Fitting a helical minibinder to a bacterial DUF2274 domain-containing protein

This site poses a mixed chemical problem. Aromatic and aliphatic side chains that favor burial lie among charged groups and loop backbone, which need either water or a polar partner. The target is a bacterial DUF2274 domain-containing protein, and the binder is a 90-residue design with two helices. All structures and outcomes here are computed, with no measured affinity behind them.

Target sequence: MDVDETRPGEFRVTVSEGKSRSTHTVTVDPAYARRLGGDAVDAAALVRRSFEFLLEREPKESILGTFALPVIGRYFPEYEREIARRLGG

Starting binder sequence: QEEEEEEEEEEEEFLRWLEEKVDLFGRKMELMMLMFFDELRRMRNNGGSEDEIERNVEDYYEQLEKQAKVFLRVITKEFRRRRRRRRRRQ

Computed backbone of the complex, before any changes:
């Protein structure tokens, strides 16, 4: 999985599984990132951890193509708690 | 008797799993629709052309189709996996 910041607060995530590849555009509000991971949070790391969380629960093809990071919590209610725990650990 | 009870338990487990997947799919569809309407509203407020609006509608249809196909593939794969498991026991 590759996570590239294409411009400030916008990330391109590429997920590869064998010959299959999916590409996603994710936006991250800095204030949101700080709420989850603290003042020193690395937004790219947050995005990577978030996709690890998603891929544990659904195939890459089910992940939305373009979304703001908080959207994940709208359909996986445990997301914010789990990601904060993973960033702190 | 024992075989029949085991099949009933597996069927109930599948139905619970299915309900969970249908619920998740429904929440995704609702969220996609809300995001679509928000984008249309933004385009209207910023003077978006009819071509831009049509493209946005087409993108939305493509994403709906993709999500529906993936959902059906997940359900079908699990159904086939459970059917294969039952055949091995018989």
């Amino acid at each position: 999985m590759d996570v590239d910041e294409t411009r400030p607060g916008e990330f391109r995530v590429t997920v590869s599984e064998g010959k299959s590849r999916s590409t996603h555009t994710v936006t991250v509000d800095p204030a949101y990132a700080r709420r989850l991971g603290g003042d020193a949070v690395d937004a790219a790391a947050l995005v990577r951890r978030s996709f690890e969380f998603l891929l544990e629960r659904e195939p890459k093809e089910s992940i939305l193509g373009t979304f703001a990071l908080p959207v994940i919590g709208r359909y996986f209610p445990e997301y914010e708690r789990e990601i904060a725990r993973r960033l702190g650990g | 008797q024992e075989e029949e009870e085991e099949e009933e338990e597996e069927e109930e487990e599948f139905l619970r799993w299915l309900e969970e997947k249908v619920d998740l799919f429904g929440r995704k569809m609702e969220l996609m629709m809300l995001m679509f309407f928000d984008e249309l509203r933004r385009m209207r407020n910023n003077g978006g052309s009819e071509d831009e609006i049509e493209r946005n509608v087409e993108d939305y249809y493509e994403q709906l189709e993709k999500q529906a196909k993936v959902f059906l593939r997940v359900i079908t794969k699990e159904f086939r996996r459970r059917r294969r498991r039952r055949r091995r026991r018989q």

Every mutation is in the binder. Each trial is built on and compared with the reference, the best design up to that point, which at first is the starting binder.

Problem 1. In the binder's first helix, Leu24 rests against target Tyr75 and Phe76, while Ala68 in the second helix has no steady partner on the target. Is p.Leu24Thr/p.Ala68Val predicted to reduce affinity?

Solution. No, it is predicted to raise it, and both mutations enter the reference. Thr24 keeps only the contact with target Phe76, and Val68 stays off the interface. The contacts do not explain the gain, and neither mutation can be credited alone.

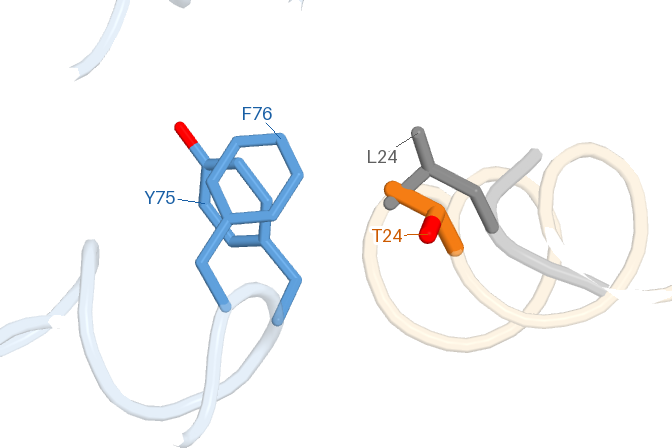
The p.Leu24Thr site with target Tyr75 and Phe76, showing the old side chain in gray, the new one in orange and target residues in blue. Each close-up shows one of several predicted models, with close polar atoms joined by dashes; the text counts only contacts that most of the models share.

Problem 2. Binder Leu31, in the first helix, lies against target Val71, Arg74 and Tyr75. Would p.Leu31Ala hurt how the binder sticks?

Solution. No, it should help, and Ala31 is carried forward. It touches only target Arg74. Binder Arg27 also loses its hydrogen bond to the target's Tyr75 backbone, and binder Gln67 stops leaning on target Ser62. Lost contacts hardly explain a gain, but a smaller side chain may let the helix settle more comfortably.

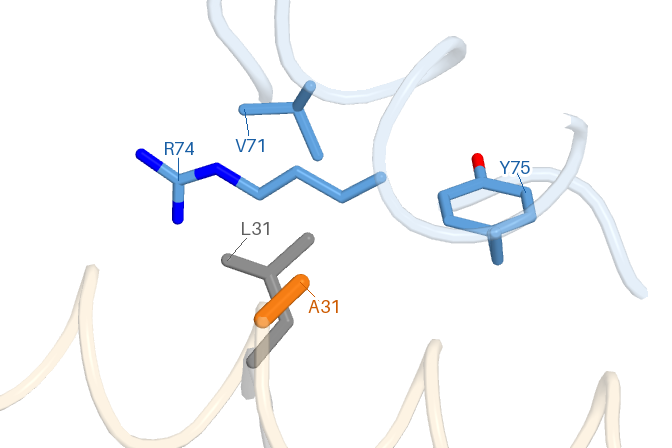
The p.Leu31Ala site with target Val71, Arg74 and Tyr75.

Problem 3. Binder Lys21, in the first helix, grazes target Arg57, and binder Val70, in the second, sits on target Glu61 and Ser62. How does binding shift, if at all, with p.Lys21Arg/p.Val70Ala?

Solution. No real shift is predicted, so the reference stands. Arg21 finds no lasting partner, and Ala70 still reaches target Glu61. Valine's extra bulk seems dispensable, at least in this pairing.

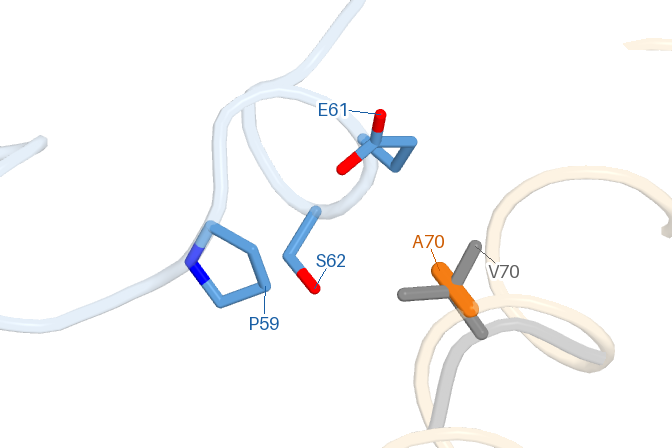
The p.Val70Ala site with target Pro59, Glu61 and Ser62.

Problem 4. From the second helix, binder Gln67 hydrogen-bonds to the backbone of target Ser62 and lies against target Leu64. Classify p.Gln67Ser as affinity-enhancing, affinity-reducing or neutral.

Solution. It is predicted to be strongly affinity-reducing, and Gln67 stays. Ser67 makes no steady contact with the target. Serine can form hydrogen bonds, but it is probably too short to reach this backbone or to cover the neighboring leucine.

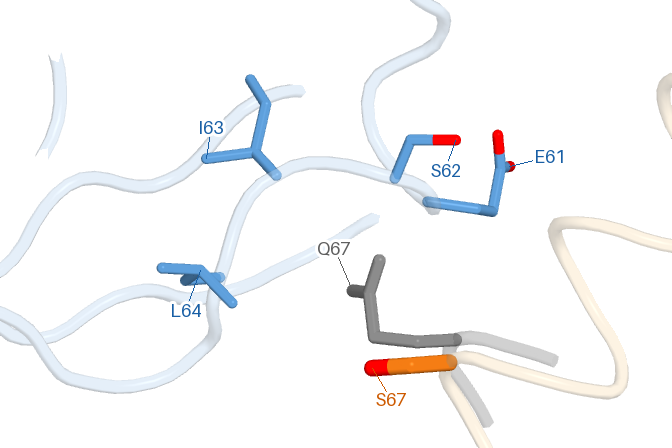
The p.Gln67Ser site with target Glu61, Ser62, Ile63 and Leu64.

Problem 5. Binder Phe37, in the first helix, has no lasting contact with the target. In what direction, if any, would p.Phe37Ile move binding?

Solution. Predicted binding stays put, as does the reference. Ile37 is equally uninvolved, which likely explains why this exchange of hydrophobic shapes matters little.

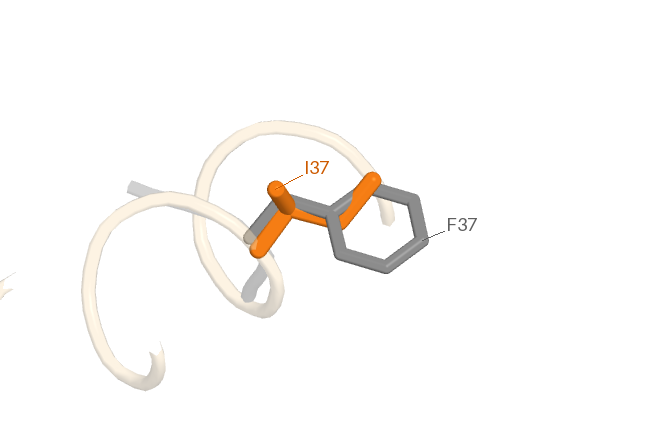
The p.Phe37Ile site, with no target residue close enough to draw.

Problem 6. Binder Gln63, in the second helix, just brushes Gly65 in a target loop. Is p.Gln63Thr predicted to be the better binder?

Solution. No, it is predicted to be comparable and is not kept. Thr63 brushes target Leu64 instead, while binder Lys28 loses its contact with that leucine. One marginal contact appears to be worth about as much as the other.

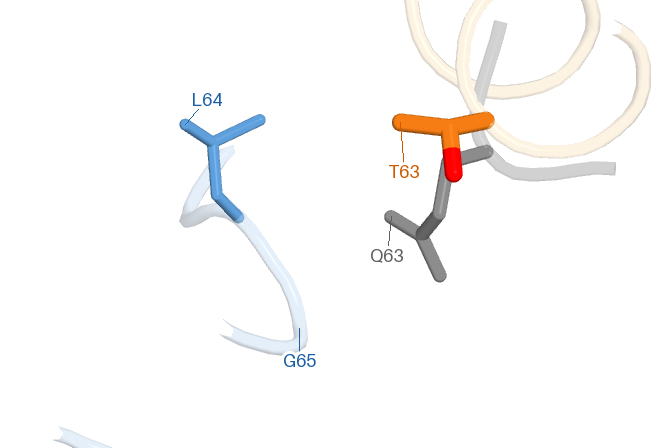
The p.Gln63Thr site with target Leu64 and Gly65.

Problem 7. Binder Gln67 bonds to the target's Ser62 backbone and touches its Leu64, and binder Val74, further along the second helix, rests on target Pro59. Does p.Gln67Leu/p.Val74Ser reduce affinity?

Solution. Yes, predicted affinity falls, and the reference is unchanged. Leu67 lies against target Ser62, but its side chain cannot hydrogen-bond, and Ser74 no longer holds the proline. In the first helix, Arg27 gains contact with target Arg74, while Ala31 loses it and Met35 leaves target Val71. Losing the hydrogen bond would fit the serine result at position 67, though either mutation could be responsible.

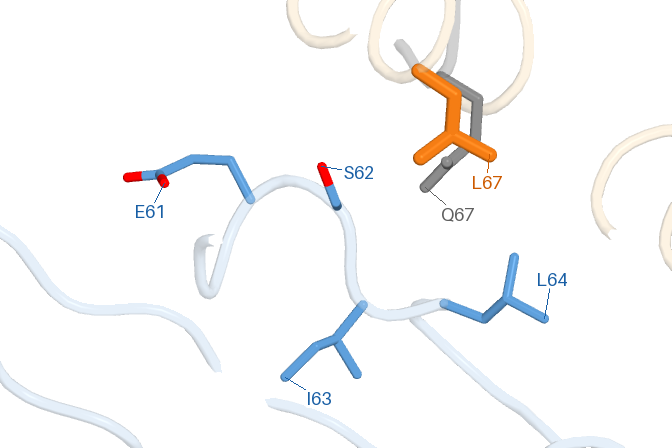
The p.Gln67Leu site with target Glu61, Ser62, Ile63 and Leu64.

Problem 8. Neither Glu13 nor Asn45, both in the binder's first helix, steadily touches the target. Would p.Glu13Lys/p.Asn45Arg hurt binding?

Solution. No, it likely has no real effect, and the pair is dropped. Lys13 and Arg45 also find no target partner, so the added positive charge is probably too remote to matter.

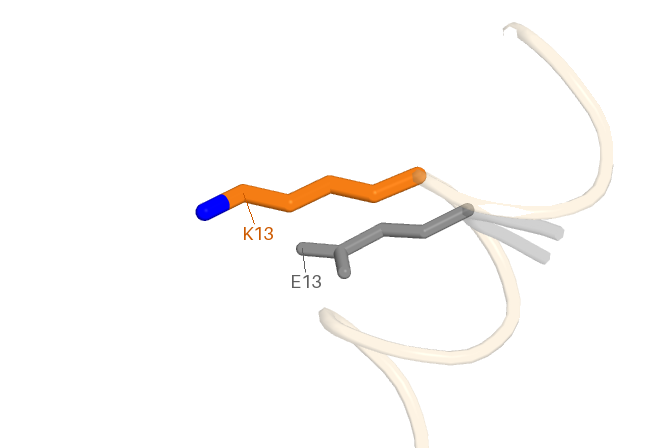
The p.Glu13Lys site, with no target residue near enough to show.

Problem 9. Binder Arg27, in the first helix, lies against target Tyr75. How, if at all, does binding shift with p.Arg27Lys?

Solution. It is not expected to shift, and Arg27 remains. Lys27 rests on the same tyrosine, presumably because both side chains offer a long hydrocarbon stem to the ring.

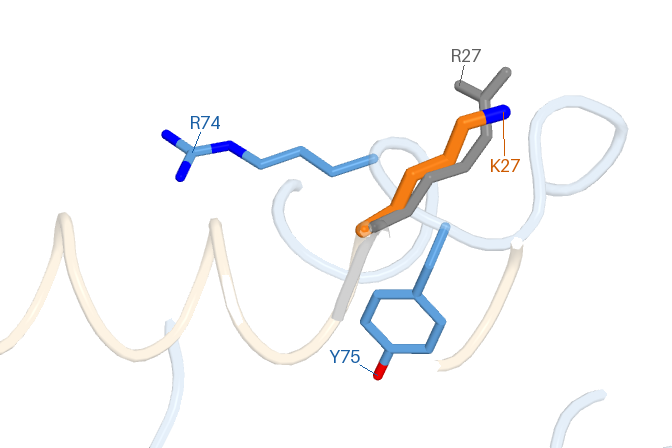
The p.Arg27Lys site with target Arg74 and Tyr75.

Problem 10. Binder Leu34, in the first helix, only skims target Arg74, and binder Gln63 skims target Gly65. Classify p.Leu34Asp/p.Gln63Glu as affinity-enhancing, affinity-reducing or neutral.

Solution. It is predicted to be affinity-enhancing, and both mutations join the reference. Asp34 forms a salt bridge with target Arg74. Glu63 settles against target Leu64 and hydrogen-bonds to the Gly65 backbone, and binder Gln67 regains its packing against target Ser62. Carboxylates suit both an arginine and a backbone NH, so each mutation plausibly helps, but their shares cannot be separated.

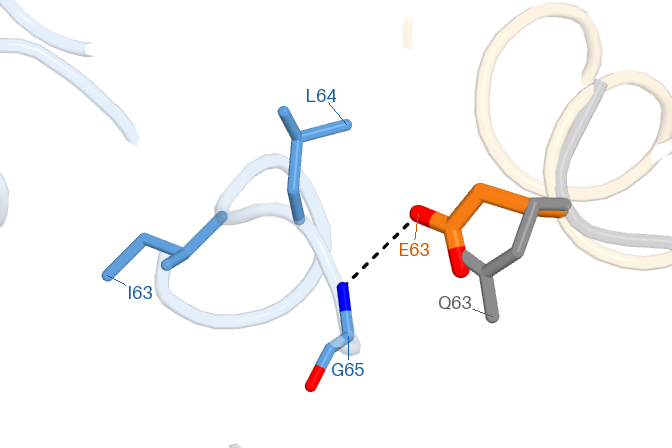
The p.Gln63Glu site with target Ile63, Leu64 and Gly65.

Problem 11. Binder Glu63 now engages target Leu64 and the Gly65 backbone, while binder Val70 covers target Glu61 and Ser62. In what direction, if any, would p.Glu63Ser/p.Val70Lys move binding?

Solution. Predicted binding moves sharply downward, so the reference holds. Ser63 loses its grip on the target loop, and binder Gln67 no longer packs against target Ser62. Lys70 touches target Glu61 and bonds to its backbone, yet forms no salt bridge. Shortening residue 63 may be costly, but the bulkier lysine could also be at fault.

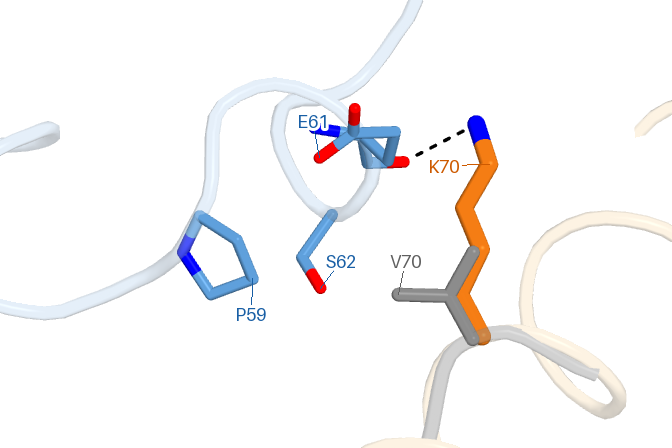
The p.Val70Lys site with target Pro59, Glu61 and Ser62.

Problem 12. In the current reference, binder Arg27 contacts target Arg74 and Tyr75 and hydrogen-bonds to the latter's backbone. Is p.Arg27Tyr predicted to be the better binder?

Solution. No, the two are predicted to be comparable, and arginine stays. Tyr27 keeps only the packing against target Tyr75, while binder Glu30 gains a salt bridge with target Arg74, which may compensate. Arginine, lysine and tyrosine all touch the target's ring, suggesting that this contact matters more than charge.

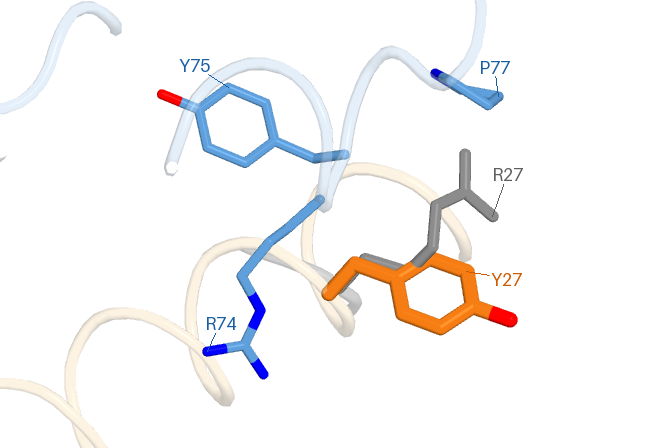
The p.Arg27Tyr site with target Arg74, Tyr75 and Pro77.

Problem 13. Binder Glu8, in the first helix, and Arg80, in the second, lack steady target contacts. Does p.Glu8Leu/p.Arg80Ala reduce affinity?

Solution. No, predicted affinity stays much as it is, and neither mutation is kept. Leu8 and Ala80 also remain off the interface, so removing these charges apparently costs the complex little.

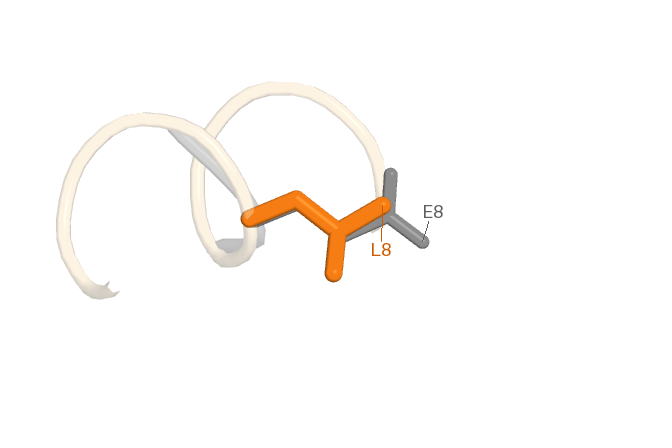
The p.Glu8Leu site, with no target residue within drawing range.

Problem 14. Binder Asp34 forms a salt bridge with target Arg74, and binder Glu63 holds target Leu64 and the Gly65 backbone. Would p.Asp34Arg/p.Glu63Phe hurt binding?

Solution. Yes, it is predicted to hurt badly, and the reference keeps both acids. Arg34 has no steady partner and may be repelled by the target's arginine. Phe63 still lies on target Leu64 but cannot make the hydrogen bond. Binder Thr24 also loses a contact it has in this reference with target Tyr75, and binder Gln67 leaves target Leu64. The polar pairings probably matter, though this trial cannot say which matters more.

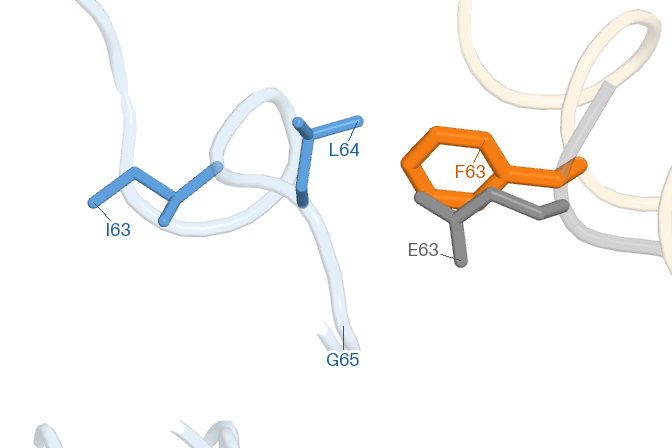
The p.Glu63Phe site with target Ile63, Leu64 and Gly65.

Problem 15. Binder Glu10, in the first helix, has no steady target contact, and binder Lys66, in the second, lightly touches target Glu61, Ile63 and Gly65. How does binding shift, if at all, with p.Glu10Pro/p.Lys66Arg?

Solution. No appreciable shift is predicted, and the reference stands. Pro10 stays off the interface, while Arg66 hydrogen-bonds to the backbone of target Glu61 and Ile63. However, binder Glu63 loses its packing on target Leu64, and binder Gln67 its packing on target Ser62. Gains and losses may cancel.

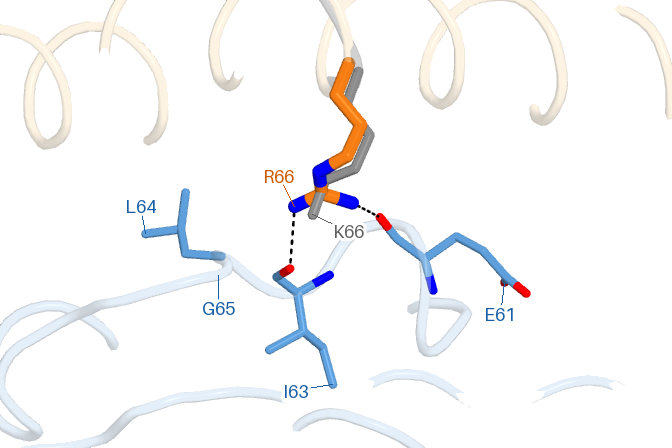
The p.Lys66Arg site with target Glu61, Ile63, Leu64 and Gly65.

Problem 16. Binder Glu6, early in the first helix, has no lasting target partner. Classify p.Glu6Ala as affinity-enhancing, affinity-reducing or neutral.

Solution. The prediction is neutral, and Glu6 stays. Ala6 has no partner either, and since both residues suit a helix, the interface probably goes undisturbed.

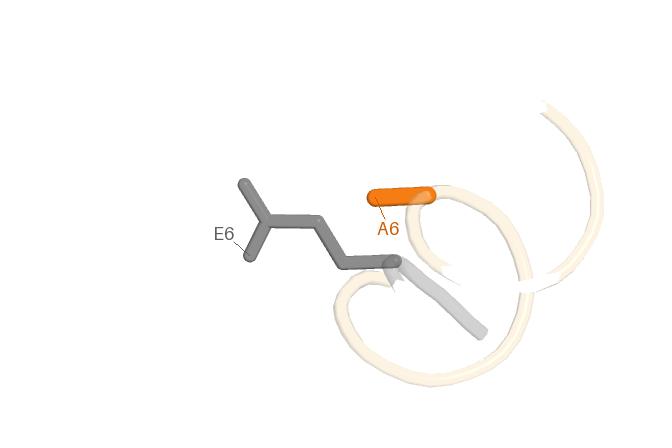
The p.Glu6Ala site, with no target residue close enough to appear.

Problem 17. Binder Val57, in the second helix, makes no steady contact with the target. In what direction, if any, would p.Val57Lys move binding?

Solution. It is expected to stay put, leaving the reference unchanged. Lys57 also makes no steady contact, so its extra length and charge seem to go unused.

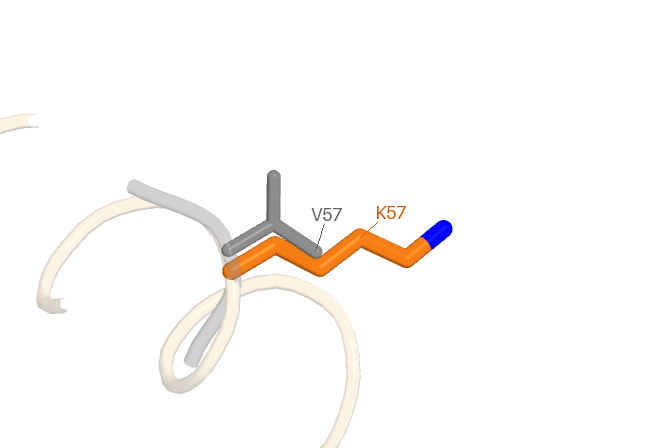
The p.Val57Lys site, with no target residue near enough to draw.

The best design overall comes from trial 10 and carries p.Leu24Thr/p.Leu31Ala/p.Leu34Asp/p.Gln63Glu/p.Ala68Val. It is predicted to bind far better than the starting design, and its interface is modelled with confidence.

Final binder sequence: QEEEEEEEEEEEEFLRWLEEKVDTFGRKMEAMMDMFFDELRRMRNNGGSEDEIERNVEDYYEELEKQVKVFLRVITKEFRRRRRRRRRRQ

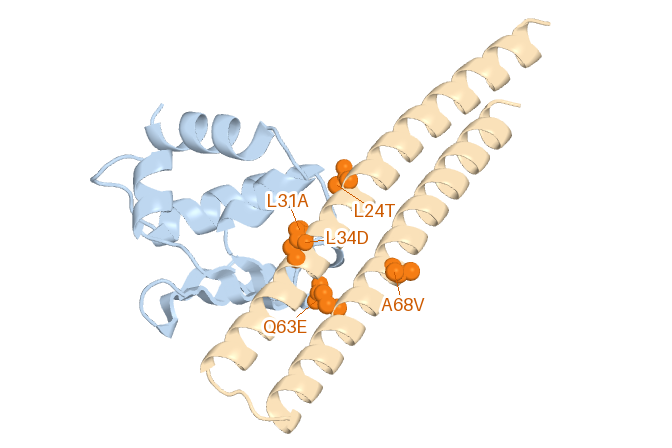
The whole final complex, with the target in pale blue, the binder in pale orange and side chains that differ from the start as orange spheres.

Along the binder's first helix, the predictions favor a small residue at 31 and an acid at 34, both facing target Arg74. Thr24 meets target Tyr75 and Phe76, and position 27 accepts various large side chains that reach Tyr75. Binder Lys28 pairs with target Glu58 and the Ser62 backbone, Met32 covers target Leu64, and Met35 covers target Phe67 and Val71, though these positions are never varied.

On the second helix, the predictions favor polar side chains long enough to reach the target's backbone: Gln67 for target Ser62 and Glu63 for target Gly65, both also resting on target Leu64. Compact nonpolar residues at binder positions 70 and 74 cover target Glu61, Ser62 and Pro59. The clearest thing to avoid is shortening Gln67 to serine. The paired mutations also caution against leucine at binder position 67 with serine at 74, serine at 63 with lysine at 70, and arginine at 34 with phenylalanine at 63. Mutations confined to positions away from the interface leave predicted binding essentially unchanged.